Interviewer: A lone phenylalanine sits among the many acidic residues of this site. The target is the condensin complex subunit 1 C-terminal domain-containing protein of Araneus ventricosus, possibly just one domain of it, and the binder is an antibody Fv.

Target: MTITLFVLASRDTNIIVRKQIIQSLTNILETYPDNPKAQECWLKCVFPLVQDPENTVQAKVLGVVEEKFLQNMLSDRNEEREALFLLLEKLAHGEYLPYQRYLRKAFKCWQNEKKLK

Starting antibody: VH: QVQLQESGPGLVKPSETLSLTCTVSGGSVDFKRGSWIRQPPGKGLEWIGYIFYPRIISYNPSLKSRVTISVDTAKNQFSLNLNSVTAADTAVYYCARQSHRPGSDIYKYYGMDVWGQGTPVTVSS VL: DIVMTQSPLSLPVTPGEPASMSCRSSQSLLSKRGRQRLDWYLQKPGQSPQLLIYLASNRFSGVSDRFSGSGSGTNFTLKISRVEAEDVGVYYCMQRVSVYPTFGPGTKVDIK

In silico complex, binder last:
């Protein structure tokens, strides 16, 4: 399935479809965290939905972003820490530099929920 | 073709700081993971710490309070500082790198696949 | 935190015959994604360690097919199908499932 079809599903008017693509691409990335295509699909299709206008979609995305960034940063398991570093490396360069704004959005939400304490 | 070479003083006085440098040739110091390992005389290998360029560091918990690892990209080097040494810190010190290969086999990580020759360090008055 | 043990600590061998050694860990080395995160190193006399086997069973580039690794969870084995004089040295296993890698104490392989 091409990334174009994933982008379309992530922008579908039906919230069930958007939630399904969030879960499916997150499962793929969890299984293959060092796969460049899995990283690309997740960053392009899932990460921006932290700003989704539907609260239940936004909450679902914030949950998976918390796992990938916050929980993995605190892990004592090497593979989880490596998965985080690969995503951070992608966000540090090139076309994904602007995507750092989605991480800032997540931090603001976590501060409001006091998860950073 | 990446090669690593340790350098530094072979003799350090107790309570002083041991400072070692790993010089990288045939590649860049910004590789994914550079490690320091030591081997006391007649004993096994002990991992000291690693740096994932540029600033992600993990230290052996038993040494964490005394150890610092850093990178100098201008000199293509990464370094080890171990403070407040005692005779127990006498060892051969190695630097090593852990590689991964992007492309068709990017999902396979090697262990530490390139090692320096090692540099003996004695802590003595 | 993860304790590695190896047996035997000393392994006298006869050239031409097979040899086997084991490595055990205090915790499973199986990652969430199904990888056994254990490596084997050989340190020949007077030399730096060299990588033999990564992720329990994968031979590193240039390593003889006489070497094979196997095992899962907490119990791992390194085998040499036919020992040669150049195989003398100390064999270390190392876990990298945690962010604090640890080595085993080594198995010293010597000619009888």
């Amino acid at each position: 399935m091409t990334i174009t079809l994933f982008v379309l599903a992530s922008r579908d008017t039906n919230i069930i479809v958007r939630k399904q693509i969030i879960q499916s691409l997150t499962n793929i990335l969890e299984t293959y965290p060092d796969n460049p295509k899995a990283q690309e699909c997740w960053l392009k299709c899932v990460f921006p939905l932290v700003q989704d206008p539907e609260n239940t979609v936004q909450a679902k995305v914030l949950g998976v972003v918390e796992e990938k960034f916050l929980q993995n940063m605190l892990s004592d398991r090497n593979e989880e820490r490596e998965a985080l570093f690969l995503l951070l490396e992608k966000l540090a360069h090139g076309e994904y530099l602007p995507y750092q704004r989605y991480l800032r959005k997540a931090f603001k939400c976590w501060q409001n929920e006091k998860k950073l304490k | 073709q990446v090669q690593l070479q340790e350098s530094g003083p072979g003799l350090v006085k107790p309570s002083e700081t041991l400072s070692l440098t790993c010089t990288v040739s045939g590649g860049s110091v910004d590789f994914k993971r550079g490690s320091w390992i030591r081997q006391p005389p007649g004993k096994g290998l002990e991992w000291i710490g690693y740096i994932f360029y540029p600033r992600i560091i993990s230290y052996n918990p038993s040494l964490k309070s005394r150890v610092t690892i850093s990178v100098d990209t201008a000199k293509n080097q990464f370094s080890l500082n171990l403070n407040s040494v005692t005779a127990a810190d006498t060892a051969v010190y190695y630097c090593a790198r852990q590689s991964h290969r992007p492309g068709s086999d990017i999902y396979k990580y090697y262990g530490m696949d390139v090692w320096g020759q090692g540099t003996p360090v004695t802590v003595s008055s | 935190d993860i304790v590695m043990t190896q047996s035997p600590l000393s392994l006298p061998v006869t050239p031409g015959e097979p040899a086997s050694m084991s490595c055990r860990s205090s915790q499973s080395l199986l990652s969430k994604r199904g990888r056994q995160r254990l490596d084997w190193y050989l340190q020949k006399p007077g030399q730096s360690p060299q990588l033999l086997i990564y992720l329990a069973s994968n031979r590193f580039s240039g390593v003889s097919d006489r070497f094979s690794g196997s095992g899962s969870g907490t119990n791992f084995t390194l085998k040499i199908s036919r020992v040669e004089a150049e195989d003398v040295g100390v064999y270390y296993c190392m876990q990298r499932v945690s962010v604090y890698p640890t080595f085993g104490p080594g198995t010293k392989v010597d000619i009888k």

How do they meet?

Designer: All structures and binding effects here come from computational prediction, not laboratory measurement. Numbering is sequential along each chain; antibody residues are marked heavy or light, and the rest are the target's. That phenylalanine, Phe85, lies against heavy Phe52 and heavy Ile56, while basic antibody residues meet Glu30, Glu79 and Glu82.

Interviewer: Light Val99 rests on Asp76, Arg77 and Arg81. What happens when it becomes Ala, alongside three peripheral substitutions: heavy Lys32 to Leu, heavy Tyr109 to Gln and light Ser98 to Asp?

Designer: Binding probably deteriorates sharply. No reliable complex emerges, so new contacts are unknown. Alanine may cover too little surface, and the added aspartate may repel Asp76.

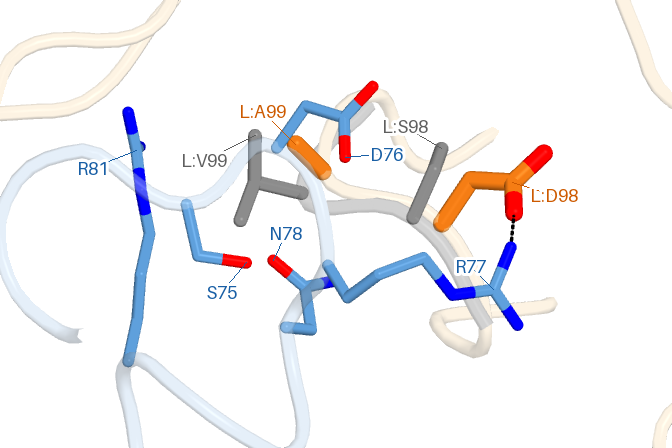
Light Val99 to Ala and light Ser98 to Asp near Asp76, Arg77 and Arg81, with old side chains gray, new ones orange and target residues blue. Each close-up shows one of several predicted models, with close polar atoms joined by dashes; the discussion ignores those that don't recur across predictions.

Interviewer: Heavy Arg33 forms a salt bridge with Glu82, and light Val97 hydrogen-bonds backbone to backbone with Asn78. How would heavy Arg33 to Leu and light Val97 to Thr change the interaction, with heavy Tyr109 to Glu and light Ser28 to Leu at the margins?

Designer: They would be expected to weaken it greatly. The antibody finds no convincing position, perhaps partly because the new glutamate would sit near acidic Asp34 and Glu82.

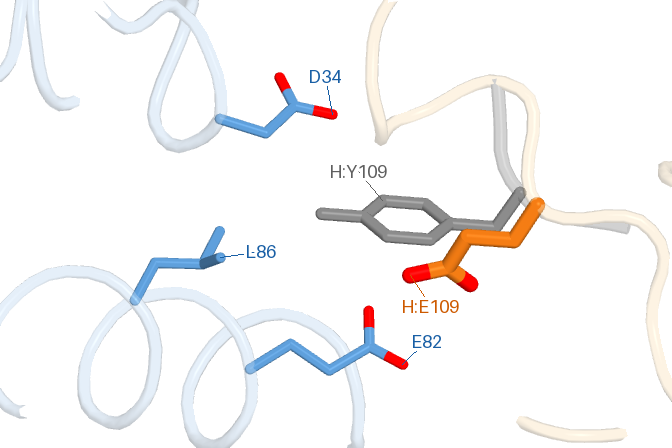
Heavy Tyr109 to Glu, overlaid on the earlier pose beside Asp34, Glu82 and Leu86.

Interviewer: Heavy Tyr107 leans on Asp34, heavy Ile57 grazes Arg81, and light Arg35 grazes Glu79. Would ordering heavy Tyr107 to Phe, heavy Ile57 to His, light Arg35 to His and light Val99 to Ile give me a better binder?

Designer: No, a predicted equivalent, so the start remains the running best. Both histidines stay marginal, and the phenylalanine's backbone bonds to Asp34. Isoleucine keeps valine's backbone bond to Asp76, plausibly because it is similarly branched.

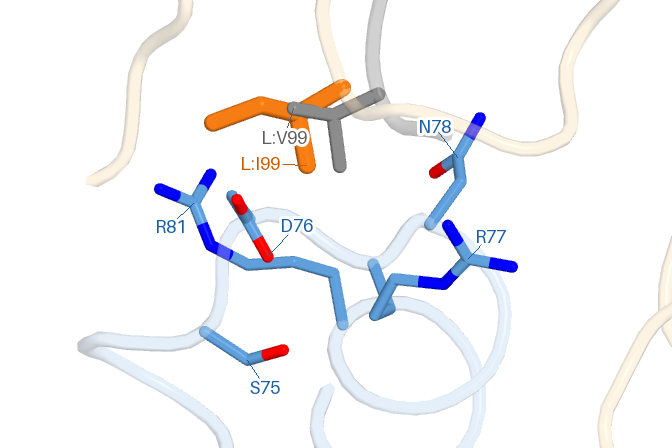
Light Val99 to Ile beside Asp76, Asn78 and Arg81.

Interviewer: Light Ser31 hydrogen-bonds to Glu79. Does light Ser31 to Lys reduce binding, combined with light Val99 to Tyr, heavy Ile56 to Leu and heavy Tyr107 to Phe?

Designer: Yes, predicted binding falls steeply, with no dependable pose. Lysine and tyrosine may be too large where these light loops approach the target.

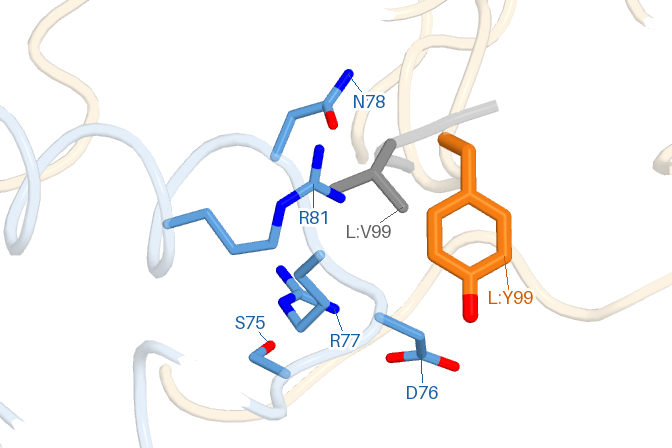
Light Val99 to Tyr beside Asp76, Arg77 and Arg81.

Interviewer: Light Arg33 bridges Glu30 and Glu79 and lies against Pro33. What happens with light Arg33 to His, light Ser28 to Glu near Arg77, heavy Ile56 to Arg and heavy Tyr107 to Ala?

Designer: Binding probably deteriorates badly, and the pose is unresolved. Disturbing contacts at Glu79, Phe85 and Asp34 simultaneously may be too much.

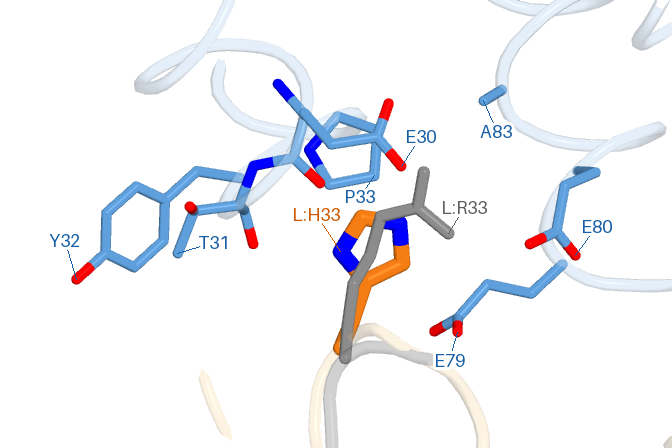
Light Arg33 to His, overlaid on the earlier pose beside Glu30, Pro33 and Glu79.

Interviewer: How would light Ser31 to Thr and light Arg33 to Lys, both at Glu79, change the interaction, together with light Val97 to Tyr at Asn78 and heavy Tyr107 to His at Asp34?

Designer: They would weaken it severely in the prediction. Without a trustworthy complex the cause is unclear, though even conservative substitutions alter shape and hydrogen-bond geometry.

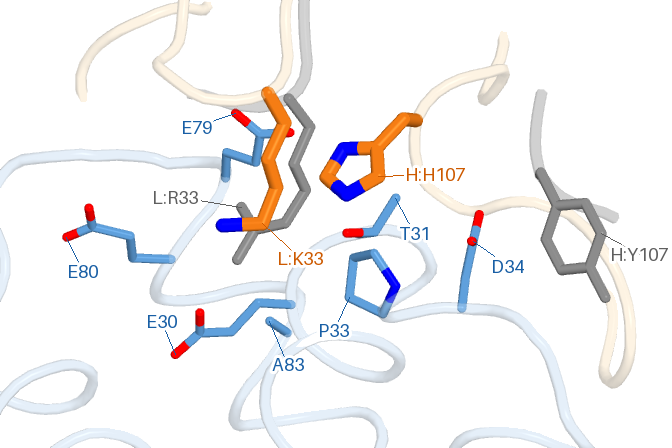
Light Arg33 to Lys and heavy Tyr107 to His near Glu30, Asp34 and Glu79.

Interviewer: Light Lys32 pairs with Glu30, light Arg37 engages Asn78, Glu79 and Glu82, and heavy Tyr50 brushes Asn78. Would light Lys32 to Leu, light Arg33 to Gly, light Arg37 to Tyr and heavy Tyr50 to Asp give me a better binder?

Designer: No, an equivalent one as modelled, so it is not kept. These positions lose their salt bridges, but light Tyr37 bonds to and lies against Glu79, and new contacts appear elsewhere with Thr31, Asn35 and Glu82. Those may compensate, so light Arg33 is not always indispensable.

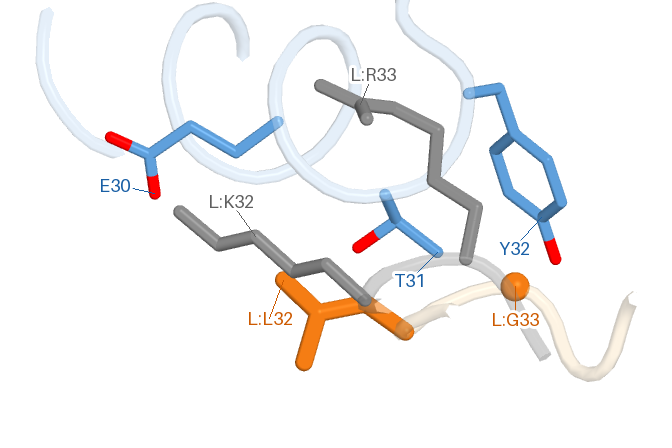
Light Arg33 to Gly and light Lys32 to Leu near Glu30 and Thr31, with the old binder overlaid on the new pose.

Interviewer: Does heavy Phe52 to Leu, at Phe85, reduce binding when joined by light Ser31 to Phe and light Arg33 to Val at Glu79, and light Ser98 to Glu near Asp76?

Designer: Yes, the computed loss is large, and no clear pose forms. Crowding at light position 31 or repulsion from Asp76 could contribute.

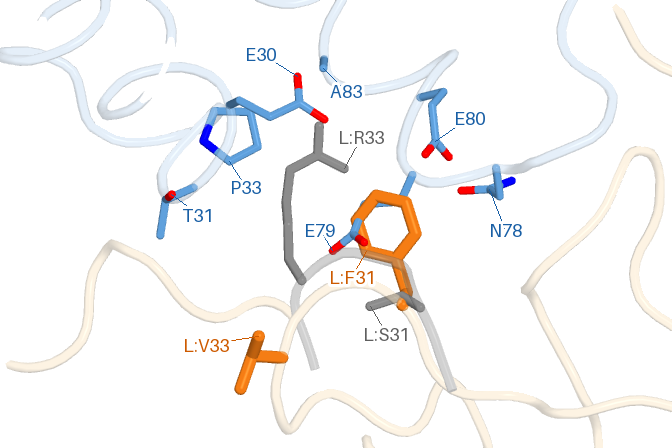
Light Arg33 to Val and light Ser31 to Phe, overlaid on the earlier pose near Glu30, Asn78 and Glu79.

Interviewer: What happens with heavy Arg33 to Tyr alone, replacing a partner of Glu82?

Designer: Binding probably improves, and this candidate becomes the running best. The tyrosine makes no lasting contact, but heavy Asp30 now bonds to His93, heavy Tyr50 bonds to Arg81, and heavy Phe52 reaches Leu88. The benefit seems indirect, perhaps from the heavy chain settling differently.

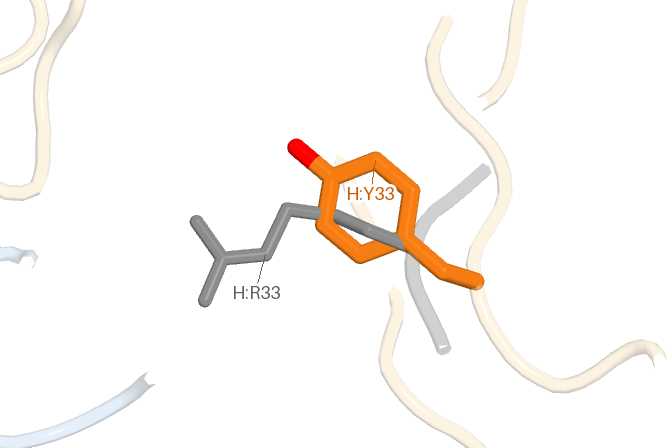
Heavy Arg33 to Tyr, with the old binder overlaid on the new pose.

Interviewer: Heavy Tyr33 and heavy Tyr109 now lack stable contacts, light Arg37 meets Glu79 and Glu82, and light Ser98 skims Asp76 and Asn78. How would heavy Tyr33 to Arg, heavy Tyr109 to Val, light Arg37 to Tyr and light Ser98 to Leu change things?

Designer: They would strengthen predicted binding, and all carry forward. Restored heavy Arg33 engages Asn78, Glu82 and Phe85, heavy Val109 meets Glu82, light Tyr37 hydrogen-bonds to Glu79 and Glu82, and light Leu98 rests on Arg77. Heavy Phe31 also gains packing. Charged side chains have nonpolar stems, and covering these may help, though no substitution earns the credit alone.

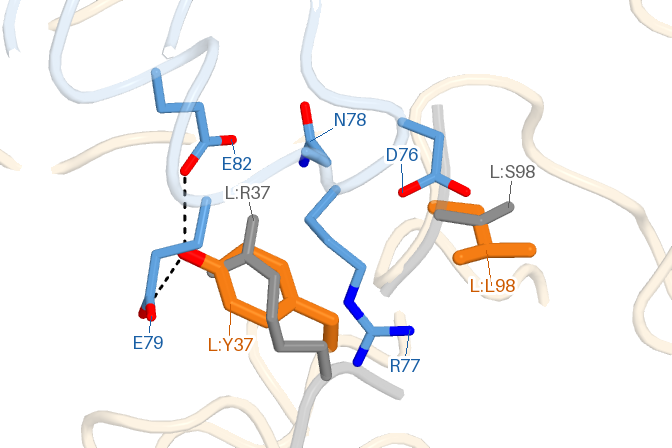
Light Arg37 to Tyr and light Ser98 to Leu beside Arg77, Glu79 and Glu82.

Interviewer: Heavy Phe31 covers Leu88, Glu89 and Ala92, heavy Lys32 pairs with Glu89, and heavy Tyr107 contacts Asp34, Pro36, Gln39, Leu86 and Lys90. Would heavy Phe31 to Asn, heavy Lys32 to Gly, heavy Tyr107 to Asn and light Tyr37 to Met give me a better binder?

Designer: No, a worse one by prediction. All three heavy positions disengage, and methionine only brushes Asn78. Lost packing and the missing hydroxyl of light Tyr37 are plausible causes.

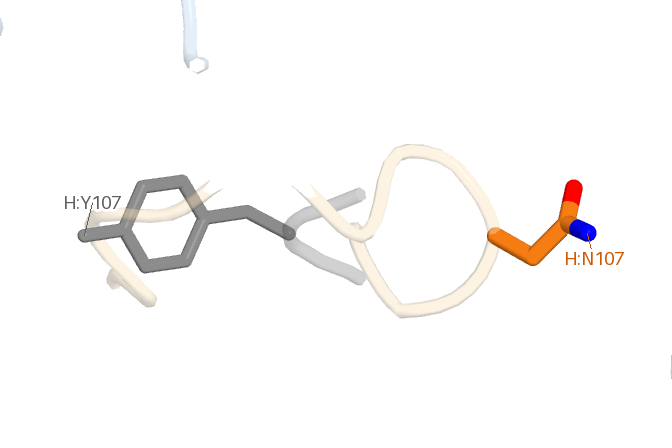
Heavy Tyr107 to Asn, with the old binder overlaid on the new pose.

Interviewer: Does heavy Tyr107 to Thr reduce binding, alongside heavy Tyr53 to Pro, heavy Gly103 to Thr and heavy Ser104 to Ala, three positions without persistent contacts?

Designer: No, it increases in the model, making this the running best. Heavy Thr107 keeps the backbone pairing with Asp34, adds another hydrogen bond to that backbone, and still touches Leu86. Heavy Thr103 and heavy Ala104 graze Pro36, while the new proline stays clear. A short hydroxyl-bearing side chain may suit the Asp34 loop, but its effect is not isolated.

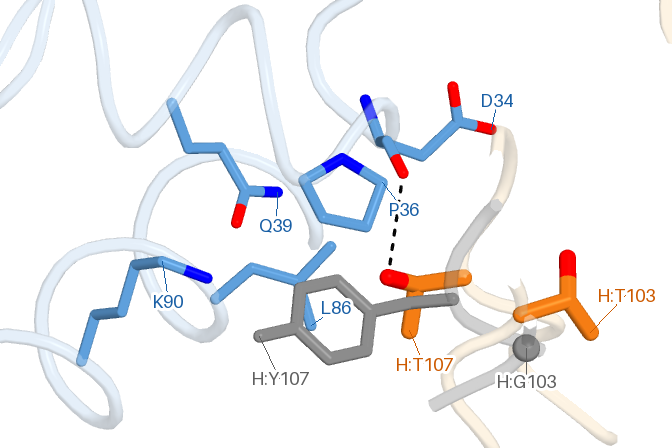
Heavy Tyr107 to Thr and heavy Gly103 to Thr near Asp34, Pro36 and Leu86.

Interviewer: Heavy Phe31 now covers Glu89, Ala92 and His93. Light Arg96 pairs with Glu82 and, like light Val97, bonds to Asn78. What happens with heavy Phe31 to Val, heavy Thr107 to Ile, light Arg96 to His and light Val97 to Asn?

Designer: Binding probably deteriorates greatly. The Asn78 bonds survive, but valine reaches only His93, histidine loses the salt bridge, and isoleucine trades the Asp34 bonds for contact with Pro36. Isoleucine branches like threonine, so its lack of a hydroxyl may matter.

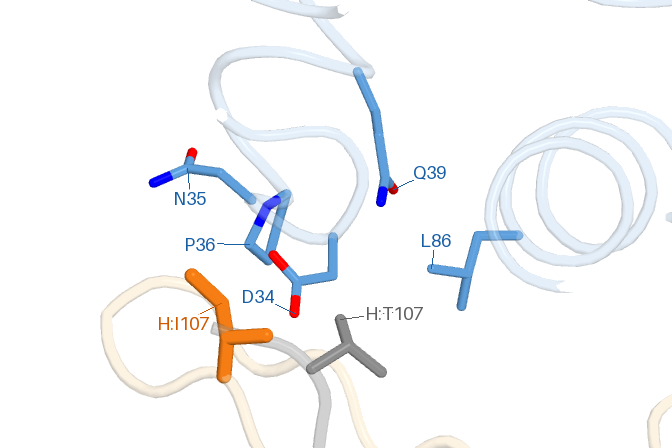
Heavy Thr107 to Ile beside Asp34, Asn35 and Pro36.

Interviewer: How would light Leu98 to Ser alone, at Arg77, change the interaction?

Designer: It likely wouldn't change predicted binding, and leucine stays. Serine merely skims Asp76 and Asn78, which suggests that leucine's packing on Arg77 contributes little.

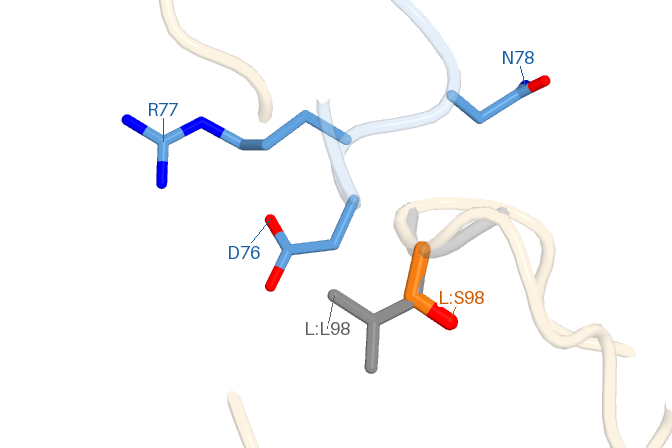
Light Leu98 to Ser beside Asp76, Arg77 and Asn78.

Interviewer: Heavy Arg33 and heavy Phe52 share Phe85, and light Arg33 now bridges Glu30, Glu79 and Glu80. Would heavy Phe31 to Tyr, heavy Arg33 to Tyr, heavy Phe52 to Tyr and light Arg33 to Lys give me a better binder?

Designer: No, a far worse one is predicted. Heavy Tyr33 and heavy Tyr52 still touch Phe85, but heavy Tyr31 retains only Ala92. Both arginines' salt bridges vanish, lysine perhaps lacking the breadth to span several acids. Since heavy Arg33 to Tyr helps the starting design, either its context or its companions likely explain the difference.

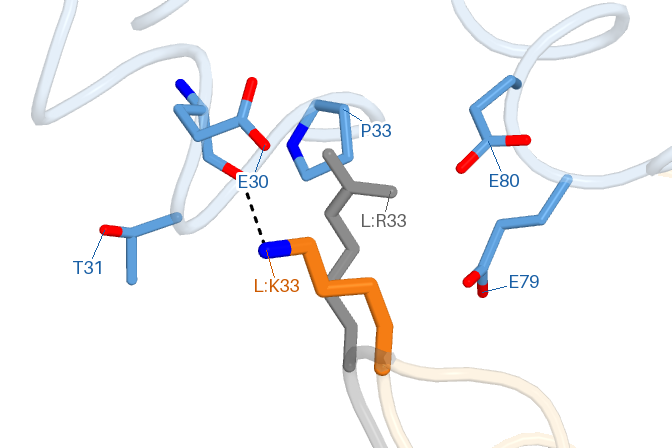
Light Arg33 to Lys beside Glu30, Glu79 and Glu80.

Interviewer: Does heavy Phe52 to Gln, at Phe85 and Leu88, reduce binding with light Ser31 to Tyr and light Arg33 to Val at Glu79, and light Leu98 to Arg at Arg77?

Designer: Yes, drastically as computed, leaving no credible pose. Glutamine may suit the hydrophobic patch poorly, and tyrosine may crowd Glu79.

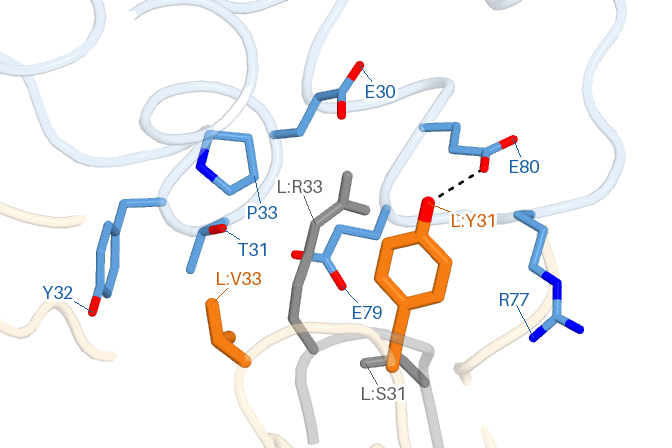
Light Arg33 to Val and light Ser31 to Tyr near Glu30, Arg77 and Glu79.

Interviewer: Which candidate is best overall?

Designer: The one carrying heavy Tyr53 to Pro, Gly103 to Thr, Ser104 to Ala, Tyr107 to Thr and Tyr109 to Val, plus light Arg37 to Tyr and light Ser98 to Leu. It is predicted to bind far better than the start, with a confidently modelled interface.

Its sequence: VH: QVQLQESGPGLVKPSETLSLTCTVSGGSVDFKRGSWIRQPPGKGLEWIGYIFPPRIISYNPSLKSRVTISVDTAKNQFSLNLNSVTAADTAVYYCARQSHRPTADITKVYGMDVWGQGTPVTVSS VL: DIVMTQSPLSLPVTPGEPASMSCRSSQSLLSKRGRQYLDWYLQKPGQSPQLLIYLASNRFSGVSDRFSGSGSGTNFTLKISRVEAEDVGVYYCMQRVLVYPTFGPGTKVDIK

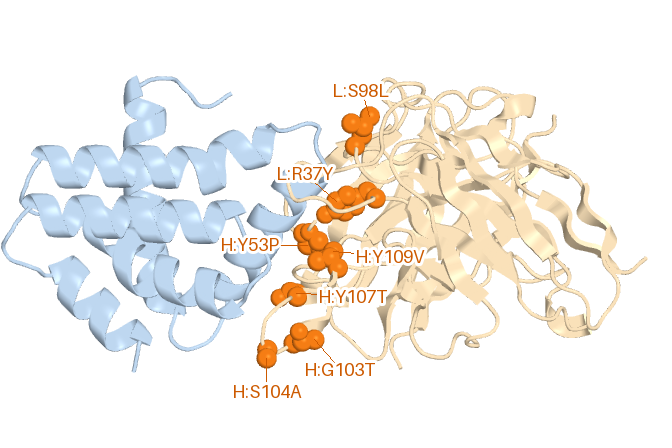
The whole final complex, with the target pale blue, the binder pale orange and side chains that differ from the start as orange spheres.

Interviewer: What does this target want from a binder?

Designer: The predictions favor hydrophobic cover from Phe85 to His93, supplied by heavy Phe31, heavy Phe52 and heavy Ile56. Around Glu30, Glu79, Glu80 and Glu82, they favor positive charges and hydrogen-bond donors: light Lys32, light Arg33, light Tyr37, light Arg96 and, in this setting, heavy Arg33, with heavy Val109 packed alongside. At the target's loops they favor compact residues pairing backbone to backbone: heavy Thr107 with Asp34, light Val97 with Asn78 and light Val99 with Asp76. Light position 98 accepts leucine or serine.

They disfavor enlarging light Ser31, putting acids at heavy position 109 or light position 98, straying far from valine's size at light position 99, and replacing either contacting heavy phenylalanine. Those warnings come from grouped substitutions, so each remains an inference.